Target, a glutathione S-transferase from Psychrobacter sp. JCM 18900: MATHAVFEELGASYEMIEIDLSKNMQKSAGYLAINPNGKVPTLVHKGQVVYESAAILMYVLDQQPESGLAPNIGCPKRGVYYQYLFWMSSTLQEAANHWAHPEQYISDEHNLQQVKDKANDVLTHCWDIIEKGLASHGPWLLGDQLSGLIFIYL

Starting minibinder, 74 residues: SLPRMVLYRKAAEAAYDVIFKNKNLSKEEVRQAFANIYEEVKEKFPDELTPKDEERLKERAEYMADSLYKYISQ

Computed backbone of the complex, before any changes:
Amino acid sequence: MATHAVFEELGASYEMIEIDLSKNMQKSAGYLAINPNGKVPTLVHKGQVVYESAAILMYVLDQQPESGLAPNIGCPKRGVYYQYLFWMSSTLQEAANHWAHPEQYISDEHNLQQVKDKANDVLTHCWDIIEKGLASHGPWLLGDQLSGLIFIYL
Amino acid sequence: SLPRMVLYRKAAEAAYDVIFKNKNLSKEEVRQAFANIYEEVKEKFPDELTPKDEERLKERAEYMADSLYKYISQ
């Protein structure tokens, strides 16, 4: 799942912490000492630990500005890039979490499906927004130029 | 919708492979990788795509493939 979002090719000095999600190793005491949220991914770079997939993506792309996968600071598209990073990691990702893990958001087991249904309404709306943007100025979220935003889902 | 989510995730995986794992693909090979993604999604969700949805997704996959090839050939 999230462990496939590794950018090994961009930086030989980067260390992505990859663990076996099928064995719940993200909840181990050793991993929680590094990422207290017990989630993946986690990046270690020059003694700095960074978690949150959007933060990691932004950090890695800023280490390699020549890749052209993120707009430069000062470019007009940089603001839209930030908008998508935060909107996808907050609004879209939280709706996906509610849909996938409704038991984490309600104590009453009899209402799990209702949480899931409402989350799906939000997800549908989010994807309609993305589709309208792609139709207007696609094929990528920032226009006809590829950006690293596509990798946030990895 | 679920088919669109799956399509975008598979497109992200294909883009990652082309950019970082297999940079020597020809234009036709990049196009085929994205065509394969569309067929996989269509097979998994055969009754959830309208003809208009299929046309739109196919066109987008072609644009993505061409844009991606332009990126790796620079």

The site was a largely hydrophobic surface formed by target W127, L134, P139, W140, L146, I150 and F151, with the acidic E9, D128, E131 and D144 around it. The binder covered it with helices 1 and 3. All structures and binding changes here were predicted by computation, and none was measured. Each design was made from, and compared with, the best one so far, called the template.

R9P with R60E ranked lower than the starting design. Binder R9 had hydrogen-bonded to the backbone of target Y153, while binder R60 had paired with target E131 and touched L134. The mutant could not be placed reliably. Proline may have distorted helix 1, or glutamate may have been repelled by E131.

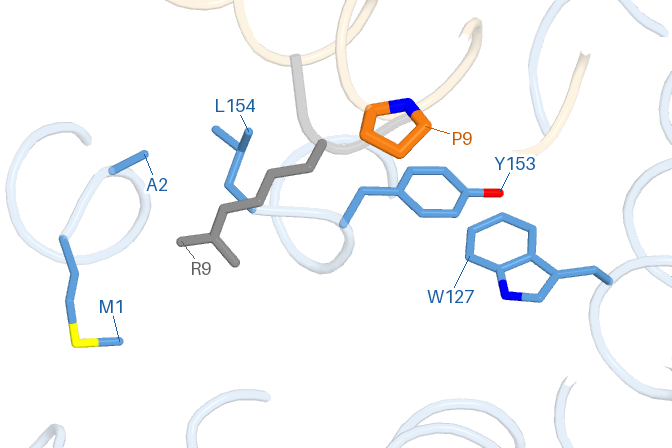
R9P near target W127, Y153 and L154, with the old side chain gray, the new one orange and target residues blue. In every panel, a dashed line is a polar contact in that particular model; only those that persist from model to model count as bonds in the text.

M5R with Y71F left predicted binding about unchanged. Arginine lay against target W127, as methionine had. Phenylalanine gave up the hydrogen bond to the backbone of target S67 but kept L69 and L146 and added G68, suggesting that the tyrosine hydroxyl was dispensable here.

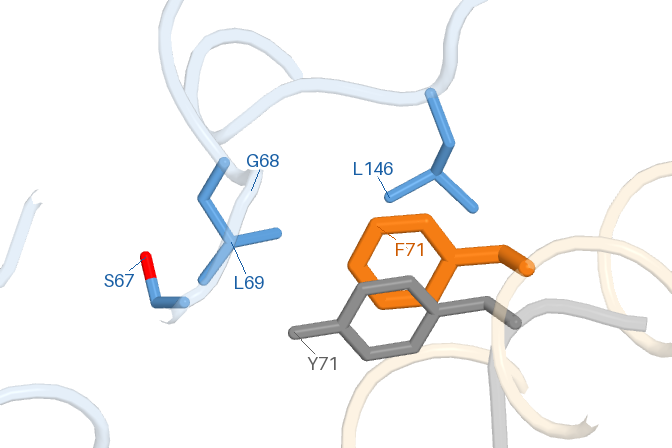
Y71F beside target S67, G68, L69 and L146.

Y16W ranked about level with the template and was not kept. The larger ring in helix 1 still met target F151 and L154 and traded V6 for F7 and Y14, apparently an even exchange.

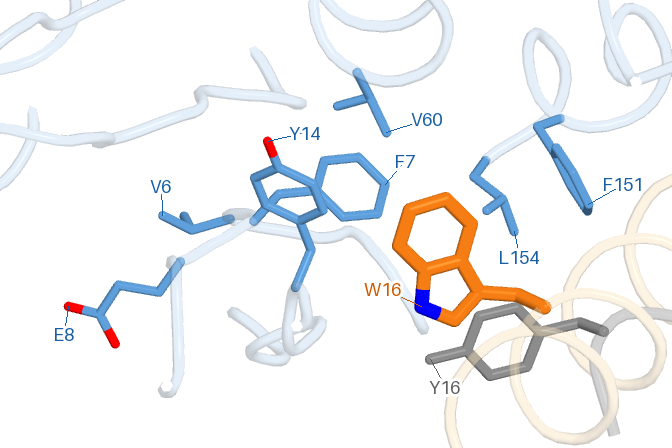
Y16W among target V6, F7, Y14, F151 and L154.

N36D, P46K, P51K and Y63R together improved predicted binding, and this design became the template. Binder positions 36, 46 and 51 had no stable contact with the target before or after. In helix 3, R63 preserved tyrosine's contact with target P139 and added a salt bridge to D144. Elsewhere, binder R4 paired with target E131, and binder Y8 reached target W140 and L141. The bridge to D144 was a plausible contributor, though this design did not isolate it.

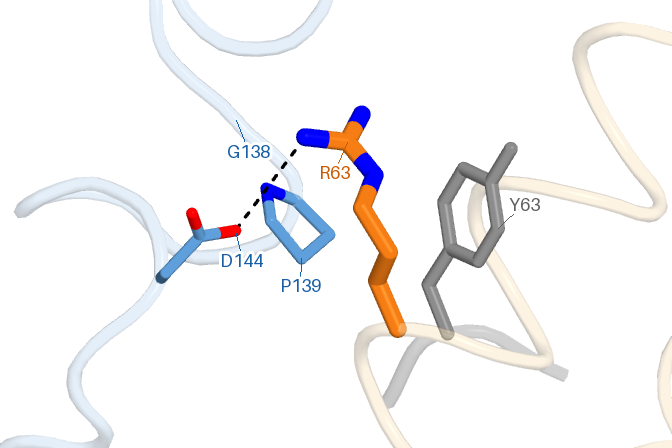
Y63R beside target G138, P139 and D144.

With Y8R, Y16A, R60M and R63Y, predicted affinity decreased. Binder Y8 had nestled among target L134, W140, L141 and Y153; arginine kept only L134 and paired with E131. Binder A16 no longer reached target V6, binder M60 lost a hydrogen bond to the target L134 backbone, and binder Y63 could not form the salt bridge with target D144. The binder also shifted, and the new charge pair seemingly failed to repay these losses.

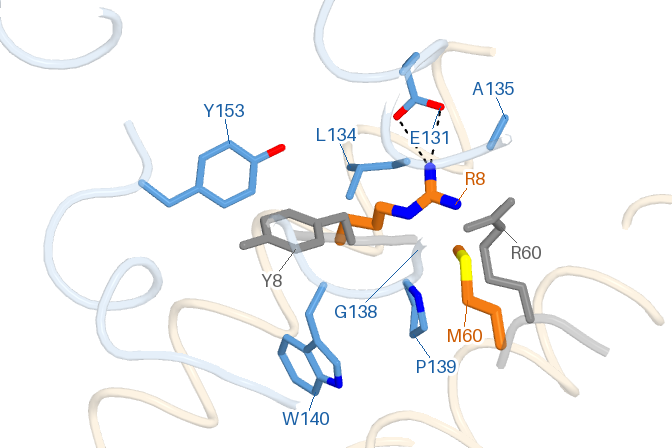
Y8R and R60M near target E131, L134, P139 and W140.

The design carrying M5T, Y8D, I19V and Y71R ranked far lower. In the template, binder M5 had covered target W127 and I130, binder Y8 the patch around target W140, and binder Y71 target L69 and L146. No dependable complex emerged, but putting charges in place of two rings on hydrophobic surfaces was a likely cost.

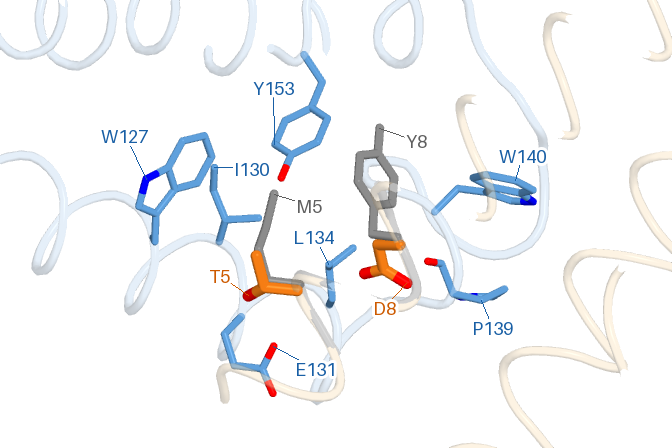
Y8D and M5T, overlaid on the template's pose, near target W127, I130, L134 and W140.

R60Y plus M64E was expected to hurt binding. Both lay in helix 3, where R60 had bonded to the backbone of target L134 and M64 had rested on target P139 and W140. The new arrangement was uncertain. A carboxylate would probably suit those rings poorly, although the tyrosine could also have contributed.

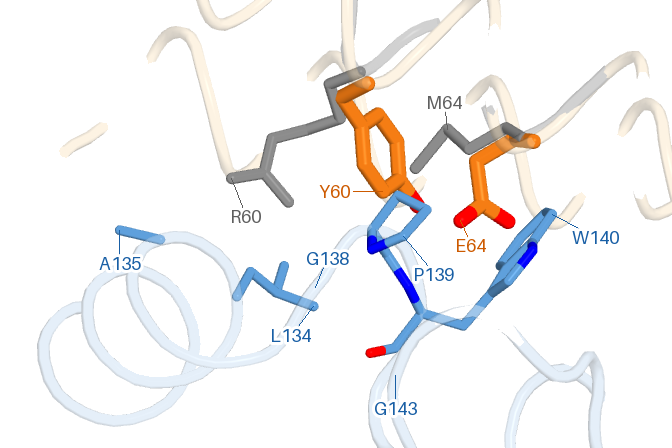
M64E and R60Y, superimposed on the template's pose, near target L134, P139 and W140.

A15I alone reduced predicted binding. This helix 1 alanine had only grazed target W140 and I150, whereas isoleucine pressed against W140, L146 and F151. However, binder Y8 lost target W140 and L141, and binder A11 lost W140 too. The extra bulk seems to have made its own contacts at its neighbors' expense.

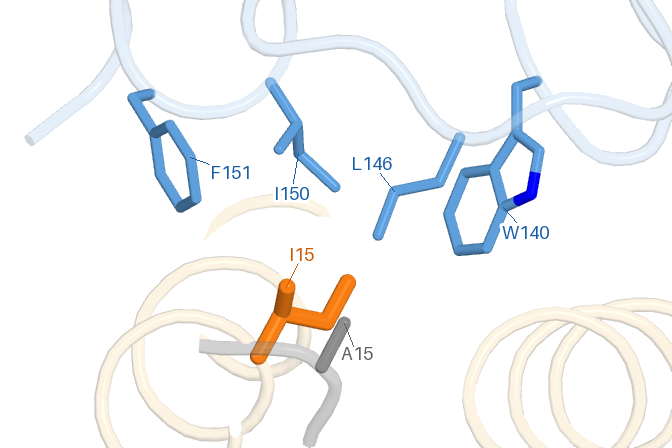
A15I among target W140, L146, I150 and F151.

Predicted affinity was far lower with P3V, A11R, I19K and F34M. Binder A11 had sat against target W140, with binder F34 just within reach of it, and binder I19 had brushed target L146 and F151. The mutant had no convincing placement. Long, charged side chains at 11 and 19 may have been hard to accommodate on this nonpolar surface.

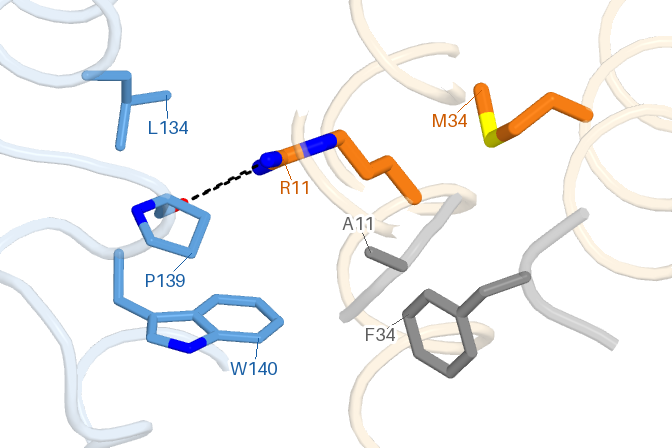
A11R and F34M near target L134, P139 and W140.

L2N, R9I, M64T and S67K sharply reduced predicted binding. Binder S67 had hydrogen-bonded to target W140 and the D144 backbone, next to where binder M64 met target P139 and W140. Binder R9 had bonded to the backbone of target L154. With no trustworthy new structure, crowding by lysine and lost packing at 64 remained only possible explanations.

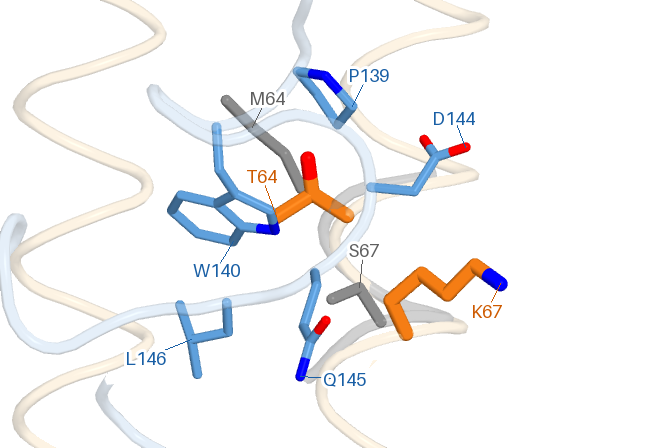
S67K and M64T, laid onto the template's pose, beside target P139, W140, D144 and L146.

F20Y made little difference to predicted affinity. The helix 1 ring stayed on target V6, E9 and F151 but left L10, and binder Y16 lost target V6. Either aromatic residue appeared adequate, and the template kept phenylalanine.

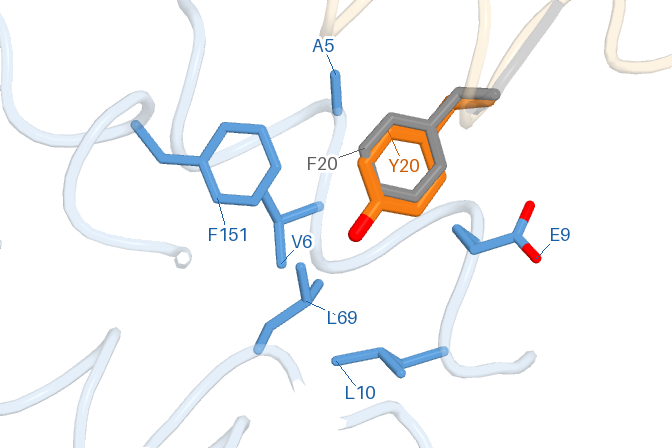
F20Y among target V6, E9, L10 and F151.

Combining R4K, Y8E, R63Q and Y71F gave a design that ranked lower. Binder K4 and Q63 lacked the arginines' salt bridges to target E131 and D144. Binder E8 hydrogen-bonded to target Y153 and touched L154 but abandoned L134, W140 and L141, while binder F71 held only target L69. The whole binder moved, so the cost could not be assigned to one mutation.

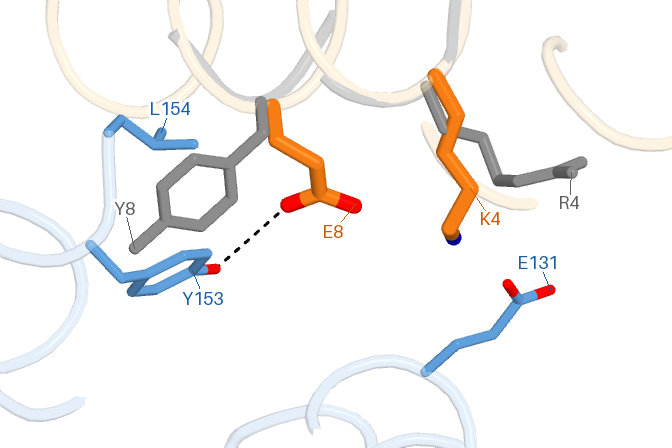
Y8E and R4K near target E131, Y153 and L154, with the old binder laid onto the new pose.

S67N by itself lowered predicted affinity. The binder's serine had hydrogen-bonded to target W140 and the D144 backbone, and the asparagine version could not be positioned with confidence. Since asparagine also forms hydrogen bonds, size or geometry probably mattered more than polarity alone.

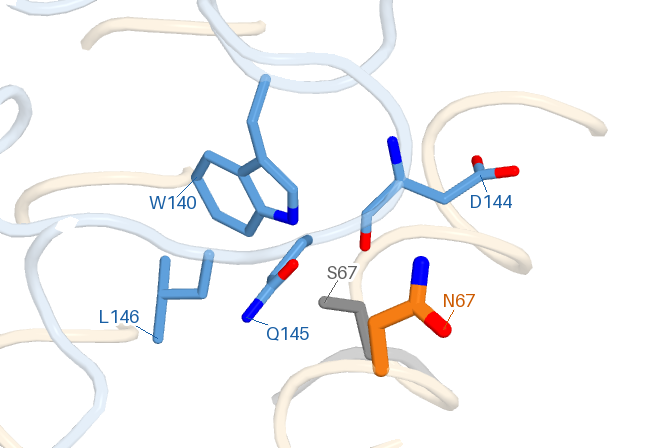
S67N, overlaid on the template's pose, beside target W140, D144, Q145 and L146.

V6S with R9E greatly improved predicted binding, and both were carried forward. Binder position 6 had no lasting target contact in either form. Position 9 gave up its hydrogen bond to the backbone of target L154, and the glutamate only skimmed Y153 and L154. Binder L2, R4 and F34 gained contacts with target W127, L134 and W140, respectively, while binder S67 lost its bond to W140. Helix 1 may have settled more favorably, but the contacts at the mutated positions did not explain so large a gain.

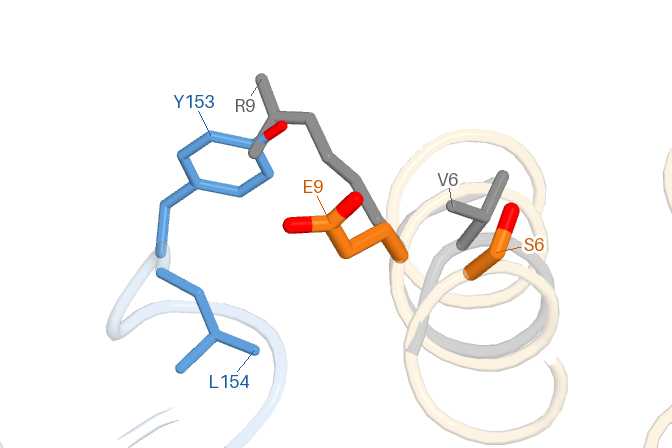
R9E and V6S with target Y153 and L154.

R63E ranked far below this template. Glutamate still touched target P139, but the salt bridge to D144 was gone, and a restored hydrogen bond from binder S67 to target W140 did not compensate. This single mutation pointed to charge: an attraction to D144 had probably become a repulsion.

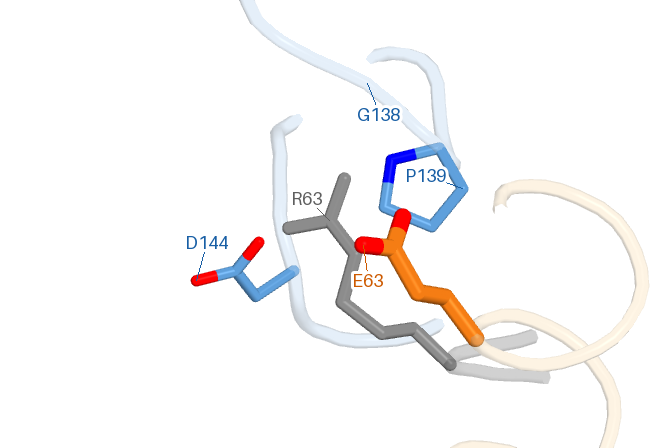
R63E beside target G138, P139 and D144.

Predicted affinity increased with R60S, which joined the template. Arginine had hydrogen-bonded to the backbones of target L134 and A135; serine kept only the contact with P139, and binder P3 newly reached target E131. Perhaps the smaller residue let the start of helix 1 approach, though the contacts gave no firm reason for the gain.

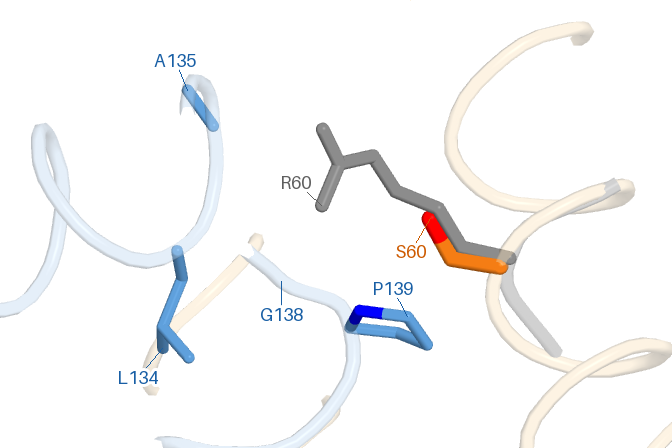
R60S near target L134, A135, G138 and P139.

The binder mutations E9M, A15L, K23N and R63H were together expected to hurt. Binder M9 rested on target L154 and binder L15 on target L146 and I150, but two salt bridges disappeared, from binder loop residue K23 to target E9 and from binder R63 to target D144. Binder F34 also left target W140. Lost charge pairing, bulk at 15, or both could have outweighed the added packing.

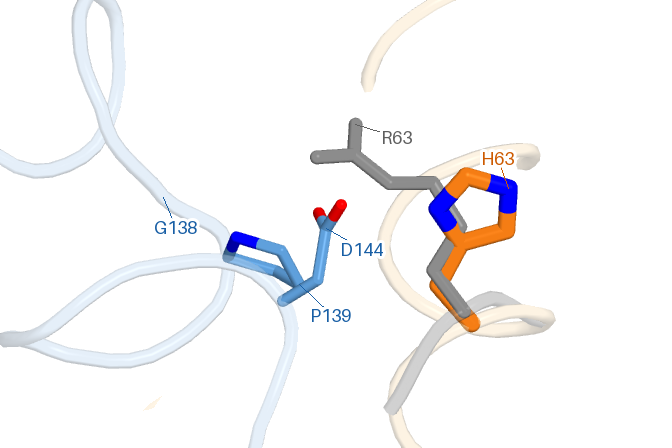
R63H beside target G138, P139 and D144.

With M5V, predicted binding was essentially unchanged, and methionine stayed. Valine still contacted target W127 and I130 and also touched E131. The hydrogen bond from the binder's backbone to E131 survived, so a shorter hydrophobic side chain appeared sufficient.

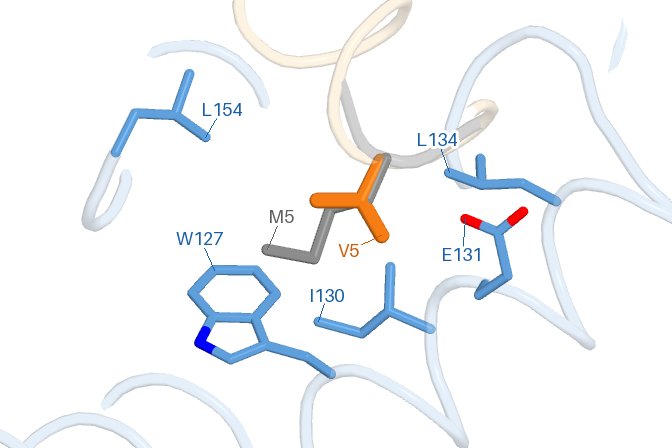
M5V near target W127, I130 and E131.

The best design overall carried V6S, R9E, N36D, P46K, P51K, R60S and Y63R, and ranked far higher than the start: SLPRMSLYEKAAEAAYDVIFKNKNLSKEEVRQAFADIYEEVKEKFKDELTKKDEERLKESAERMADSLYKYISQ

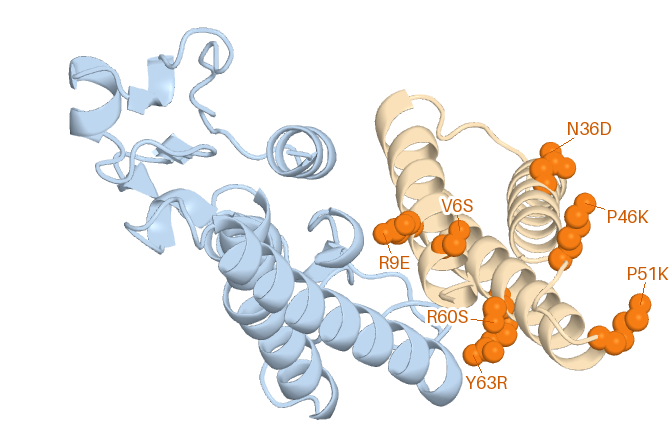
The whole final complex, with the target pale blue, the binder pale orange and side chains that differ from the start as orange spheres.

Against this target, the predictions favored a hydrophobic binder face with positive charges placed opposite the target's acids. On helix 1, that meant Y8 on target L134, W140 and L141, aromatic residues at 16 and 20 around target F151, and a side chain at 5 able to lie on target W127. Alanine suited 15 and probably 11. On helix 3, the favored design had M64 on target P139 and W140, serines at 60 and 67, and a ring at 71 on target L69 and L146. Binder R4, K23 and R63 paired with target E131, E9 and D144, respectively, with the clearest evidence for R63. Binder S6 and E9 were favored as a pair, for unclear reasons.

The predictions argued most directly against an acid at binder position 63, isoleucine at 15 and asparagine at 67. Charges at 8, 11, 19, 64 or 71 and proline at 9 also looked unfavorable, although these were only tried alongside other mutations.